The target is a Rho termination factor N-terminal domain-containing protein from Cellulosimicrobium cellulans, or possibly one domain of it. The site lies on helices and loops toward the C-terminal end of the sequence, where hydrophobic side chains sit among many acidic ones.

Target sequence: MGIGMLRRHYPERNVAAFPHGVPDESWKVDQLRAFARAHNVDLKGATKKADILSALAAAKPDPVPFDPGEHEPAEVLEYLTGLDDTDADAHDAEVARVVEAERVGKNRAEVLELIEGTPAD

Starting minibinder, 65 residues: QQKKKKLAKKIIKIYKRYKRYKRFIKLIIKLLKKSKKSGNEKEQKILKKAYKKMVNKLIRLLKQQ

Predicted starting complex, target first:
């Protein structure tokens, strides 16, 4: 009987790797590392939270865009309806970006119906 | 002549926003029906707030004529 769990695959899926927003001390170390990977920030071997936060602050990466794949359809719709629409072009661009990210990701019908709302031809 | 073209552009932009808001409202209603069947109270609260926001946006848009 082997002791190794080398090839055992957990059935549990990965959840959202890090919270929406800007990294701060309330994030867990694993979440901070995932944020750094998403933004190609070199942590230079930092392992402690304070060191990781310092490296992230020094790199000043852009905020992570809203990712619909990390959210339920109702949460995606909440985000989109809460967007400032004073500038209609900017609003439409963000809606299109989110819907396209959904399209190449989970491709859920409840979110994709917003694509058909694009003023097309 | 120039004033008619500017007015037409404004009307087209308002119509696009009107169509977008109506589509959001339709989707919110669809998801509300699903969340009521599943009994997801947190989702229902989220969707009710979004519905109120979109209805208010639509009313505001129609008043700005």
């Amino acid at each position: 009987m082997g002791i190794g769990m080398l090839r055992r695959h957990y059935p549990e899926r990965n959840v959202a790797a890090f919270p929406h927003g800007v990294p701060d001390e309330s994030w867990k170390v694993d979440q901070l590392r995932a944020f750094a990977r998403a933004h190609n920030v070199d942590l230079k071997g930092a392992t402690k939270k304070a060191d990781i936060l310092s490296a992230l602050a020094a790199a000043k990466p852009d905020p992570v865009p809203f990712d619909p794949g990390e959210h339920e359809p109702a949460e995606v719709l909440e985000y989109l309806t809460g967007l400032d629409d004073t500038d209609a072009d900017a609003h439409d661009a963000e809606v299109a970006r989110v819907v396209e990210a959904e399209r190449v990701g989970k491709n859920r019908a409840e979110v994709l119906e917003l694509i058909e709302g694009t003023p097309a031809d | 002549q120039q004033k008619k073209k500017k007015l037409a552009k404004k009307i087209i932009k308002i119509y696009k926003r009107y169509k977008r808001y109506k589509r959001f409202i339709k989707l919110i209603i669809k998801l509300l029906k699903k969340s009521k069947k599943s009994g997801n109270e947190k989702e229902q609260k989220i969707l009710k707030k979004a519905y109120k926001k979109m209805v208010n946006k639509l009313i505001r848009l129609l008043k700005q004529q």

All structures and binding outcomes here are computed, and none is measured.

On the binder's first helix, F24, L27 and I28 cover the target's hydrophobic patch around L77, L80 and L114, while R17, R20, K30 and K34 pair with acidic residues. The second helix runs along target A74, E78 and T81. Each mutant edits the binder and is compared with the baseline, the best design so far.

Mutant 1 is R20N/R23T/F24I/K57R. Binder R20 engages target H91 and D92, R23 touches E116, F24 covers the leucine patch, and K57 pairs with D85 and bonds to the backbone at T81 and L83. Predicted affinity falls sharply, and the binder cannot be placed reliably. Losing the aromatic ring and the R20 salt bridge is a plausible cause.

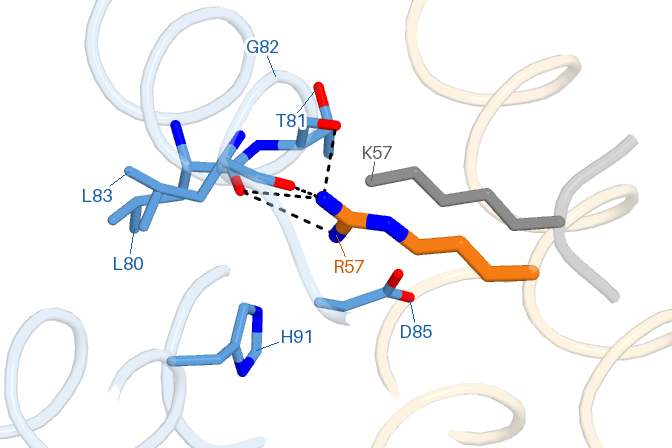
K57R near target T81, L83 and D85, with the old side chain gray, the new one orange and target residues blue. In every panel, a dashed line is a polar contact in that particular model; some don't hold up in repeat predictions, and the text doesn't count them.

Mutant 2, L27A/M54Q, changes a leucine lying against target E113 and L114 and a second-helix methionine against T81. It ranks higher and becomes the baseline. A27 still touches L114 and Q54 still touches T81. Binder L31 gains target A74, and binder R60 takes over the D85 salt bridge from K57, while K30 loses its bridge to target E113. A smaller residue at 27 may let the helix settle differently, though neither edit is tested alone.

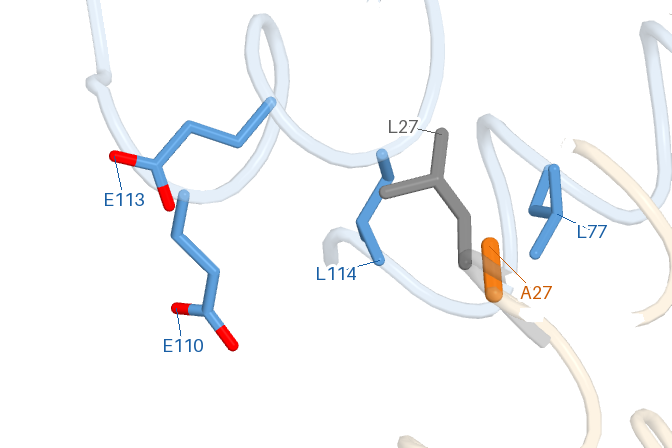
L27A beside target L77, E113 and L114.

Mutant 3 carries Y21K/I28W/E43V/Q54T. On the first helix, Y21 hydrogen-bonds to target D85 and I28 touches L77; on the second, E43 and Q54 meet target A74 and T81. The modelled interface deteriorates severely, leaving no dependable binding geometry. Tryptophan may be too large for the space beside L77, and the tyrosine's hydroxyl is gone too.

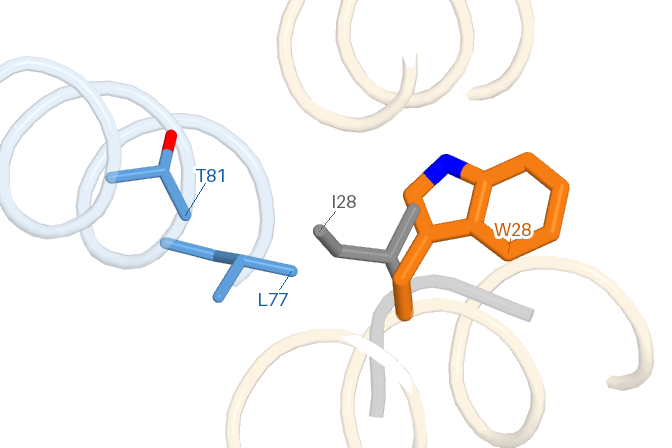
I28W with target L77 and T81.

In mutant 4, R17K/R20H/F24M/A27M, the old arginines pair with target D85 and D92, F24 contacts L77, L80 and I115, and A27 touches L114. The set is predicted to impair binding greatly. No clear docked arrangement emerges, perhaps because both salt bridges are disturbed while the central ring is removed.

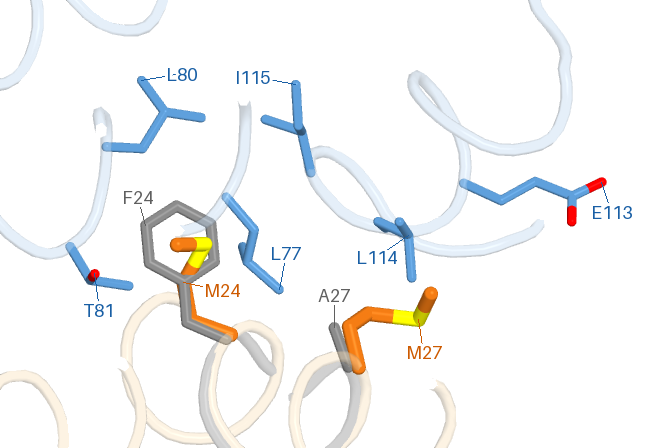
F24M and A27M, laid onto the baseline's pose, near target L77, L80, L114 and I115.

Mutant 5 is R17H/Y21H/L31N/K34Y. Binder R17 and Y21 both hold target D85, L31 rests against P73, A74 and L114, and K34 grazes E110. It ranks far lower, and its placement is uncertain. Mostly neutral histidine is probably a poor replacement for arginine beside aspartate, as is polar asparagine for a packed leucine.

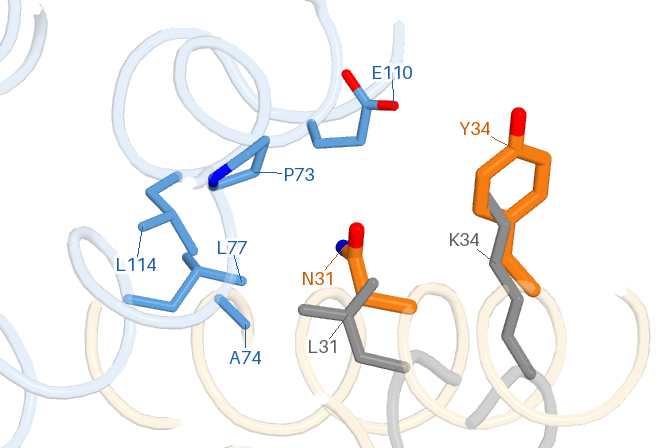
L31N and K34Y near target P73, A74, E110 and L114.

Mutant 6, R17M/F24M, replaces the arginine on target D85 and A88 and the ring on L77, L80 and I115. Predicted affinity falls. M17 only brushes its old partners, while M24 contacts L80 and T81 but misses L77 and I115. The lost charge pair and narrower hydrophobic coverage likely outweigh a restored bridge from binder K30 to target E113.

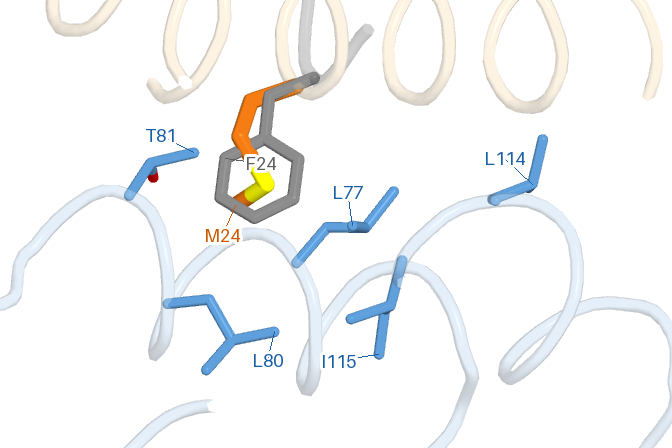
F24M among target L77, L80, T81 and I115.

Mutant 7, F24L/I28L, edits that same ring and the isoleucine one turn away, which touches target L77. It underperforms in silico. L28 keeps the L77 contact, but L24 makes no lasting contact with the target. This suggests that position 24 needs the reach or flat face of a ring as well as hydrophobicity.

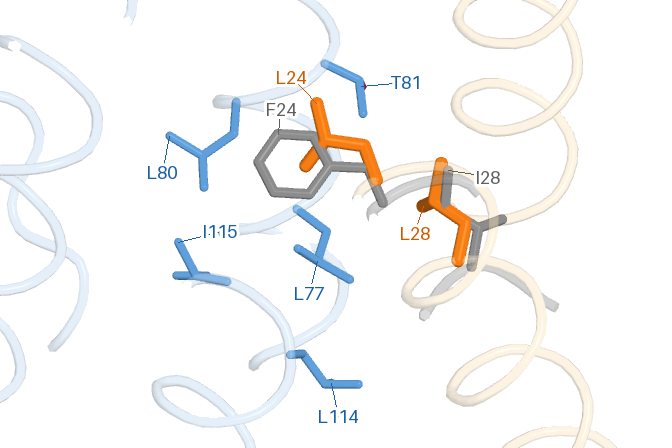
F24L and I28L near target L77, L80 and I115.

Mutant 8 is R23F/F24Y/S38K/A50I. Binder R23 lies on target E116 and G117, F24 occupies the hydrophobic patch, S38 has no stable partner, and A50 touches T81. The modelled interface improves greatly, and all four edits carry forward. F23 extends its packing to target L114 and I115, while Y24 contacts L80 and T81 and hydrogen-bonds to H91. I50 reaches target L77 and E78, and K38 just skims E110. Broader nonpolar packing from both helices and the new hydrogen bond probably contribute, in unknown shares.

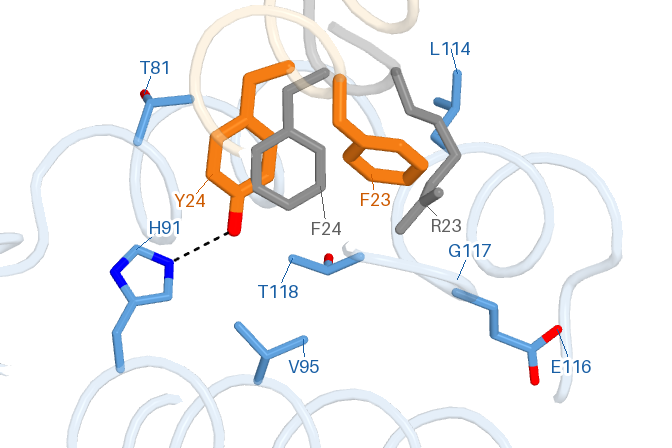
F24Y and R23F with target T81, H91, L114, E116 and G117.

Mutant 9 makes K16R/R17K/Y21F/I50D. Binder K16 has no regular contact, R17 and Y21 hold target D85, and I50 sits on L77 and E78. It ranks lower than the new baseline. R16 finds salt bridges with target D89 and D92, but K17 scarcely reaches D85 and F21 cannot hydrogen-bond to it. D50 bonds to target T81 but leaves L77 and puts a negative charge beside E78, which loses its bridge to binder K49. These costs appear to exceed any gain at 16.

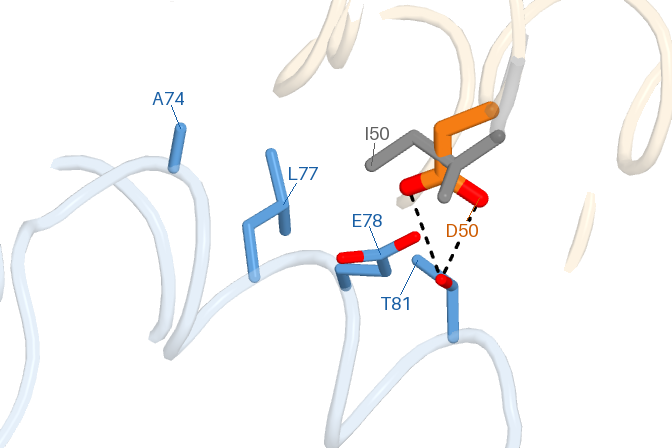
I50D beside target L77, E78 and T81.

In mutant 10, F23Y/K30Q/K38R/I50L, the old F23 covers target L114 through G117, K30 pairs with E113, K38 skims E110, and I50 contacts L77 and E78. Predicted affinity falls steeply. Y23 forms backbone hydrogen bonds but leaves target I115, Q30 loses contact, R38 pairs with E110, and L50 keeps the same neighbours. Binder I46 also loses target A74 and E78. The lost packing and E113 bridge may matter, but these mixed changes do not fully explain so large a drop.

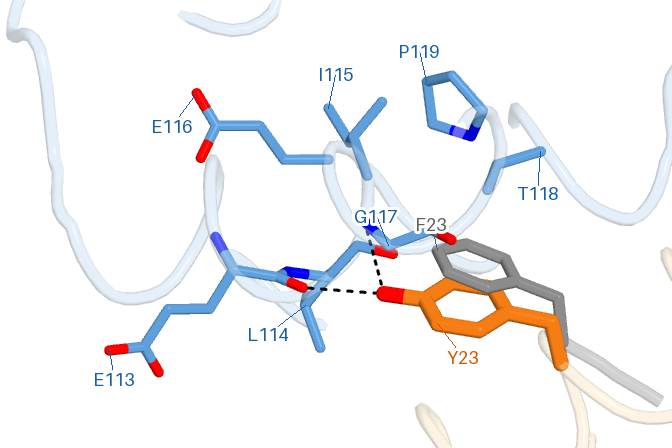
F23Y along target E113, L114, I115, G117 and T118.

Mutant 11 is R20K/Y24F/L31E/K57E. Binder R20 pairs with target D92, Y24 bonds to H91, L31 meets P73, A74 and L114, and K57 holds D85 and the T81 backbone. It underperforms badly in silico, with no trustworthy pose. Two new glutamates facing an acidic surface are the likeliest cause, since earlier baselines dock with phenylalanine at 24.

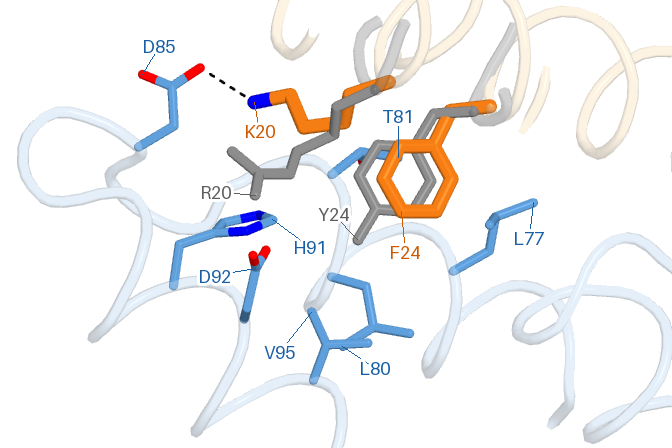
Y24F and R20K near target L80, T81, H91 and D92.

Mutant 12, L7R/K16R/K45M/K49R, changes three residues with no consistent target contact, plus K49, which pairs with target E78. It is predicted to improve binding and becomes the baseline. R16 lies against target A88 and bridges to D89 and D92, R49 keeps the E78 pair, and R7 and M45 stay unengaged. R16 is the most plausible contributor, though it is not isolated: it makes the same contacts as in mutant 9, now with binder R17, Y21 and I50 intact.

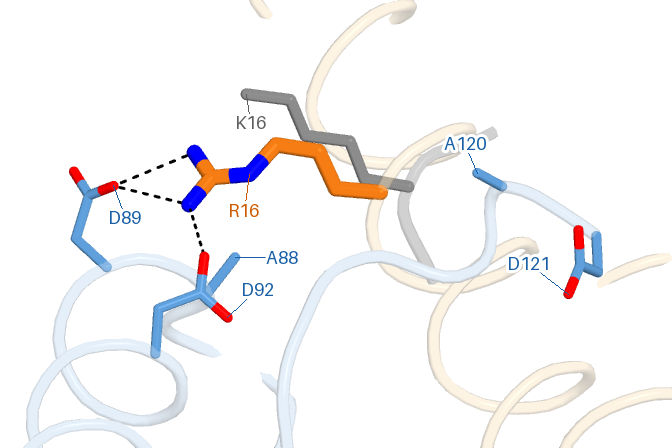
K16R with target A88, D89 and D92.

Mutant 13, L31I/I50N, alters the leucine on target P73, A74 and L114 and the isoleucine on L77 and E78. The modelled interface deteriorates markedly. I31 keeps the same partners, whereas N50 trades L77 for a hydrogen bond to target T81, and binder Y24 slips off target L80. The resemblance to D50 suggests that this polar bond poorly repays the lost packing, although the changed branching at 31 may also cost something.

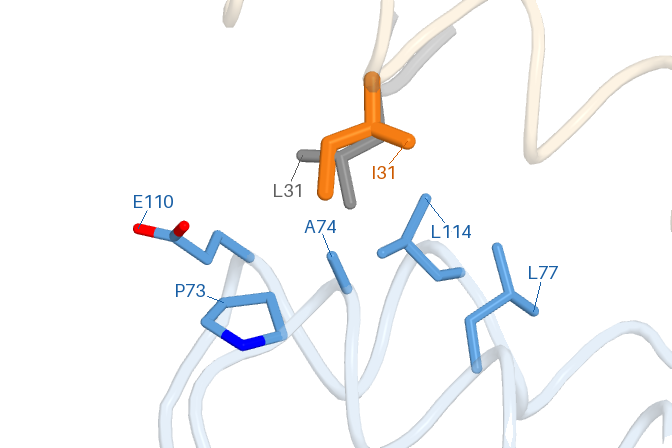
L31I beside target P73, A74 and L114.

Mutant 14 carries R16Q/I28F/I50P/K57P. Binder R16 bridges to target D89 and D92, I28 grazes L77, I50 covers L77 and E78, and K57 holds T81 and D85. It ranks far lower and has no well-defined position on the target. Proline lacks the backbone NH that a helix uses, so the pair probably disrupts the second helix, on top of the charge lost at 16.

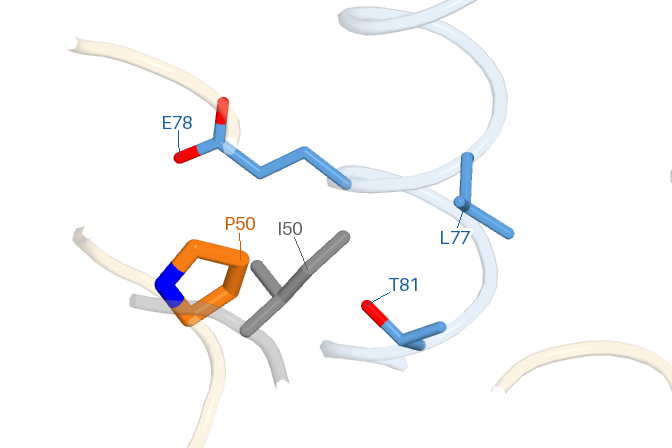
I50P near target L77, E78 and T81.

Mutant 15 is K34M/Q44M. Binder K34 pairs with target E113 in this baseline, while Q44 has no steady partner. Predicted affinity is essentially unchanged, and the edits are not kept. M34 rests on target E110 and M44 stays free. The salt bridge at 34 seems replaceable, perhaps because binder K30 also pairs with E113.

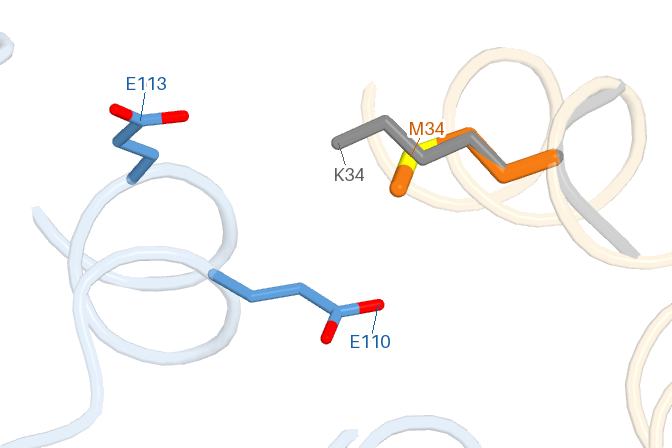
K34M with target E110 and E113.

In mutant 16, R16E/Y24G/K26I/L31Y, the old R16 holds target D89 and D92, Y24 contacts L80, T81 and H91, K26 is unengaged, and L31 meets P73, A74 and L114. The combination is predicted to impair binding severely, and no convincing complex forms. Glutamate likely repels the two aspartates, while glycine removes the central ring and may loosen the helix.

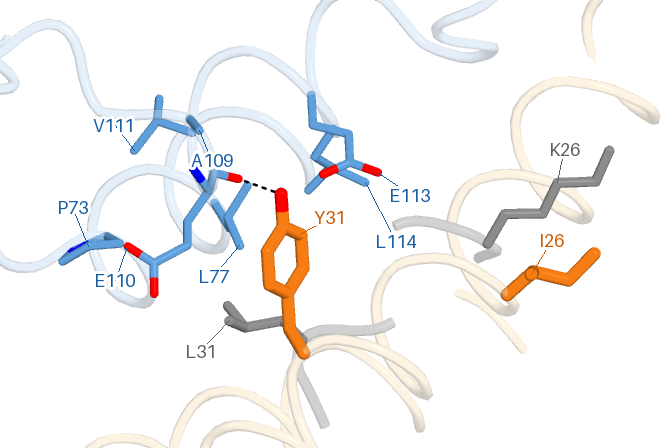
L31Y and K26I near target P73, L77, E110 and L114.

Mutant 17 is R16L/A27N/K30M/L31K. Binder R16 and K30 pair with target D89/D92 and E113 respectively, A27 touches L77 and L114, and L31 covers P73, A74 and L114. Predicted affinity falls. L16 and M30 lose contact, N27 keeps only L114, and K31 bonds to target E113 and the E110 backbone. Binder Y24 also loses target L80 and its hydrogen bond to H91. The new polar bonds apparently cannot offset the lost salt bridges and disturbed packing.

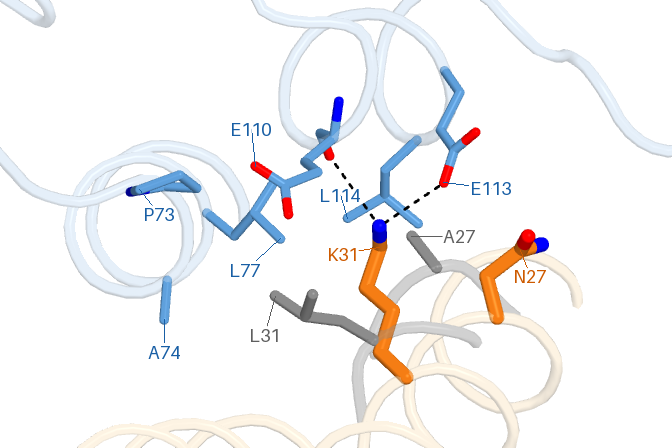
L31K and A27N among target L77, E110, E113 and L114.

The best design overall is mutant 12, which ranks far higher than the start and has a confidently predicted interface. It carries L7R/K16R/R23F/F24Y/L27A/S38K/K45M/K49R/A50I/M54Q.

Final sequence: QQKKKKRAKKIIKIYRRYKRYKFYIKAIIKLLKKSKKKGNEKEQMILKRIYKKQVNKLIRLLKQQ

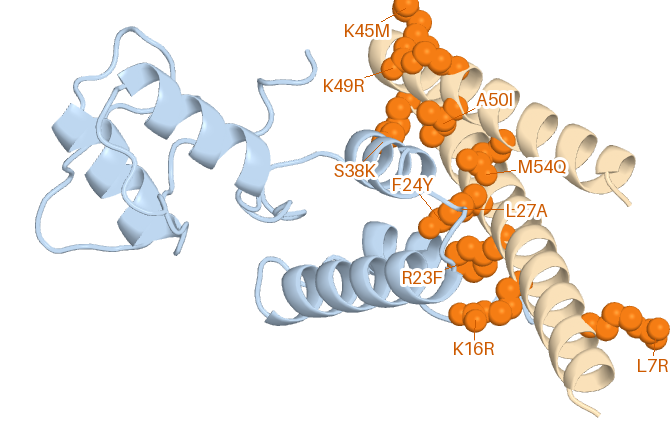
The whole final complex, with the target pale blue, the binder pale orange and side chains that differ from the start as orange spheres.

The predictions favor a hydrophobic centre bordered by positive charge, although each preference is inferred from edits made in groups. At the centre, they favor aromatic rings at binder 23 and 24: phenylalanine against target L114 and I115, and tyrosine against L80 and T81 with a hydrogen bond to H91. A small alanine at 27, leucine at 31 against target P73, A74 and L114, and isoleucine at 50 against L77 and E78 complete the packing.

Around the edge, they favor binder R16 and R20 facing the acidic D89/D92 region, and R17, Y21 and K57 converging on target D85. Binder K30 pairs with target E113, R49 pairs with E78, and Q54 bonds to the T81 backbone. Positions 34 and 44 tolerate methionine. The changes to avoid are those found in lower-ranking mutants: removing the ring at 24, placing polar residues at 31 or 50, adding bulky aromatics at 28, weakening the contacts around target D85, turning acidic side chains toward this acidic site, and putting proline or glycine in the contact helices.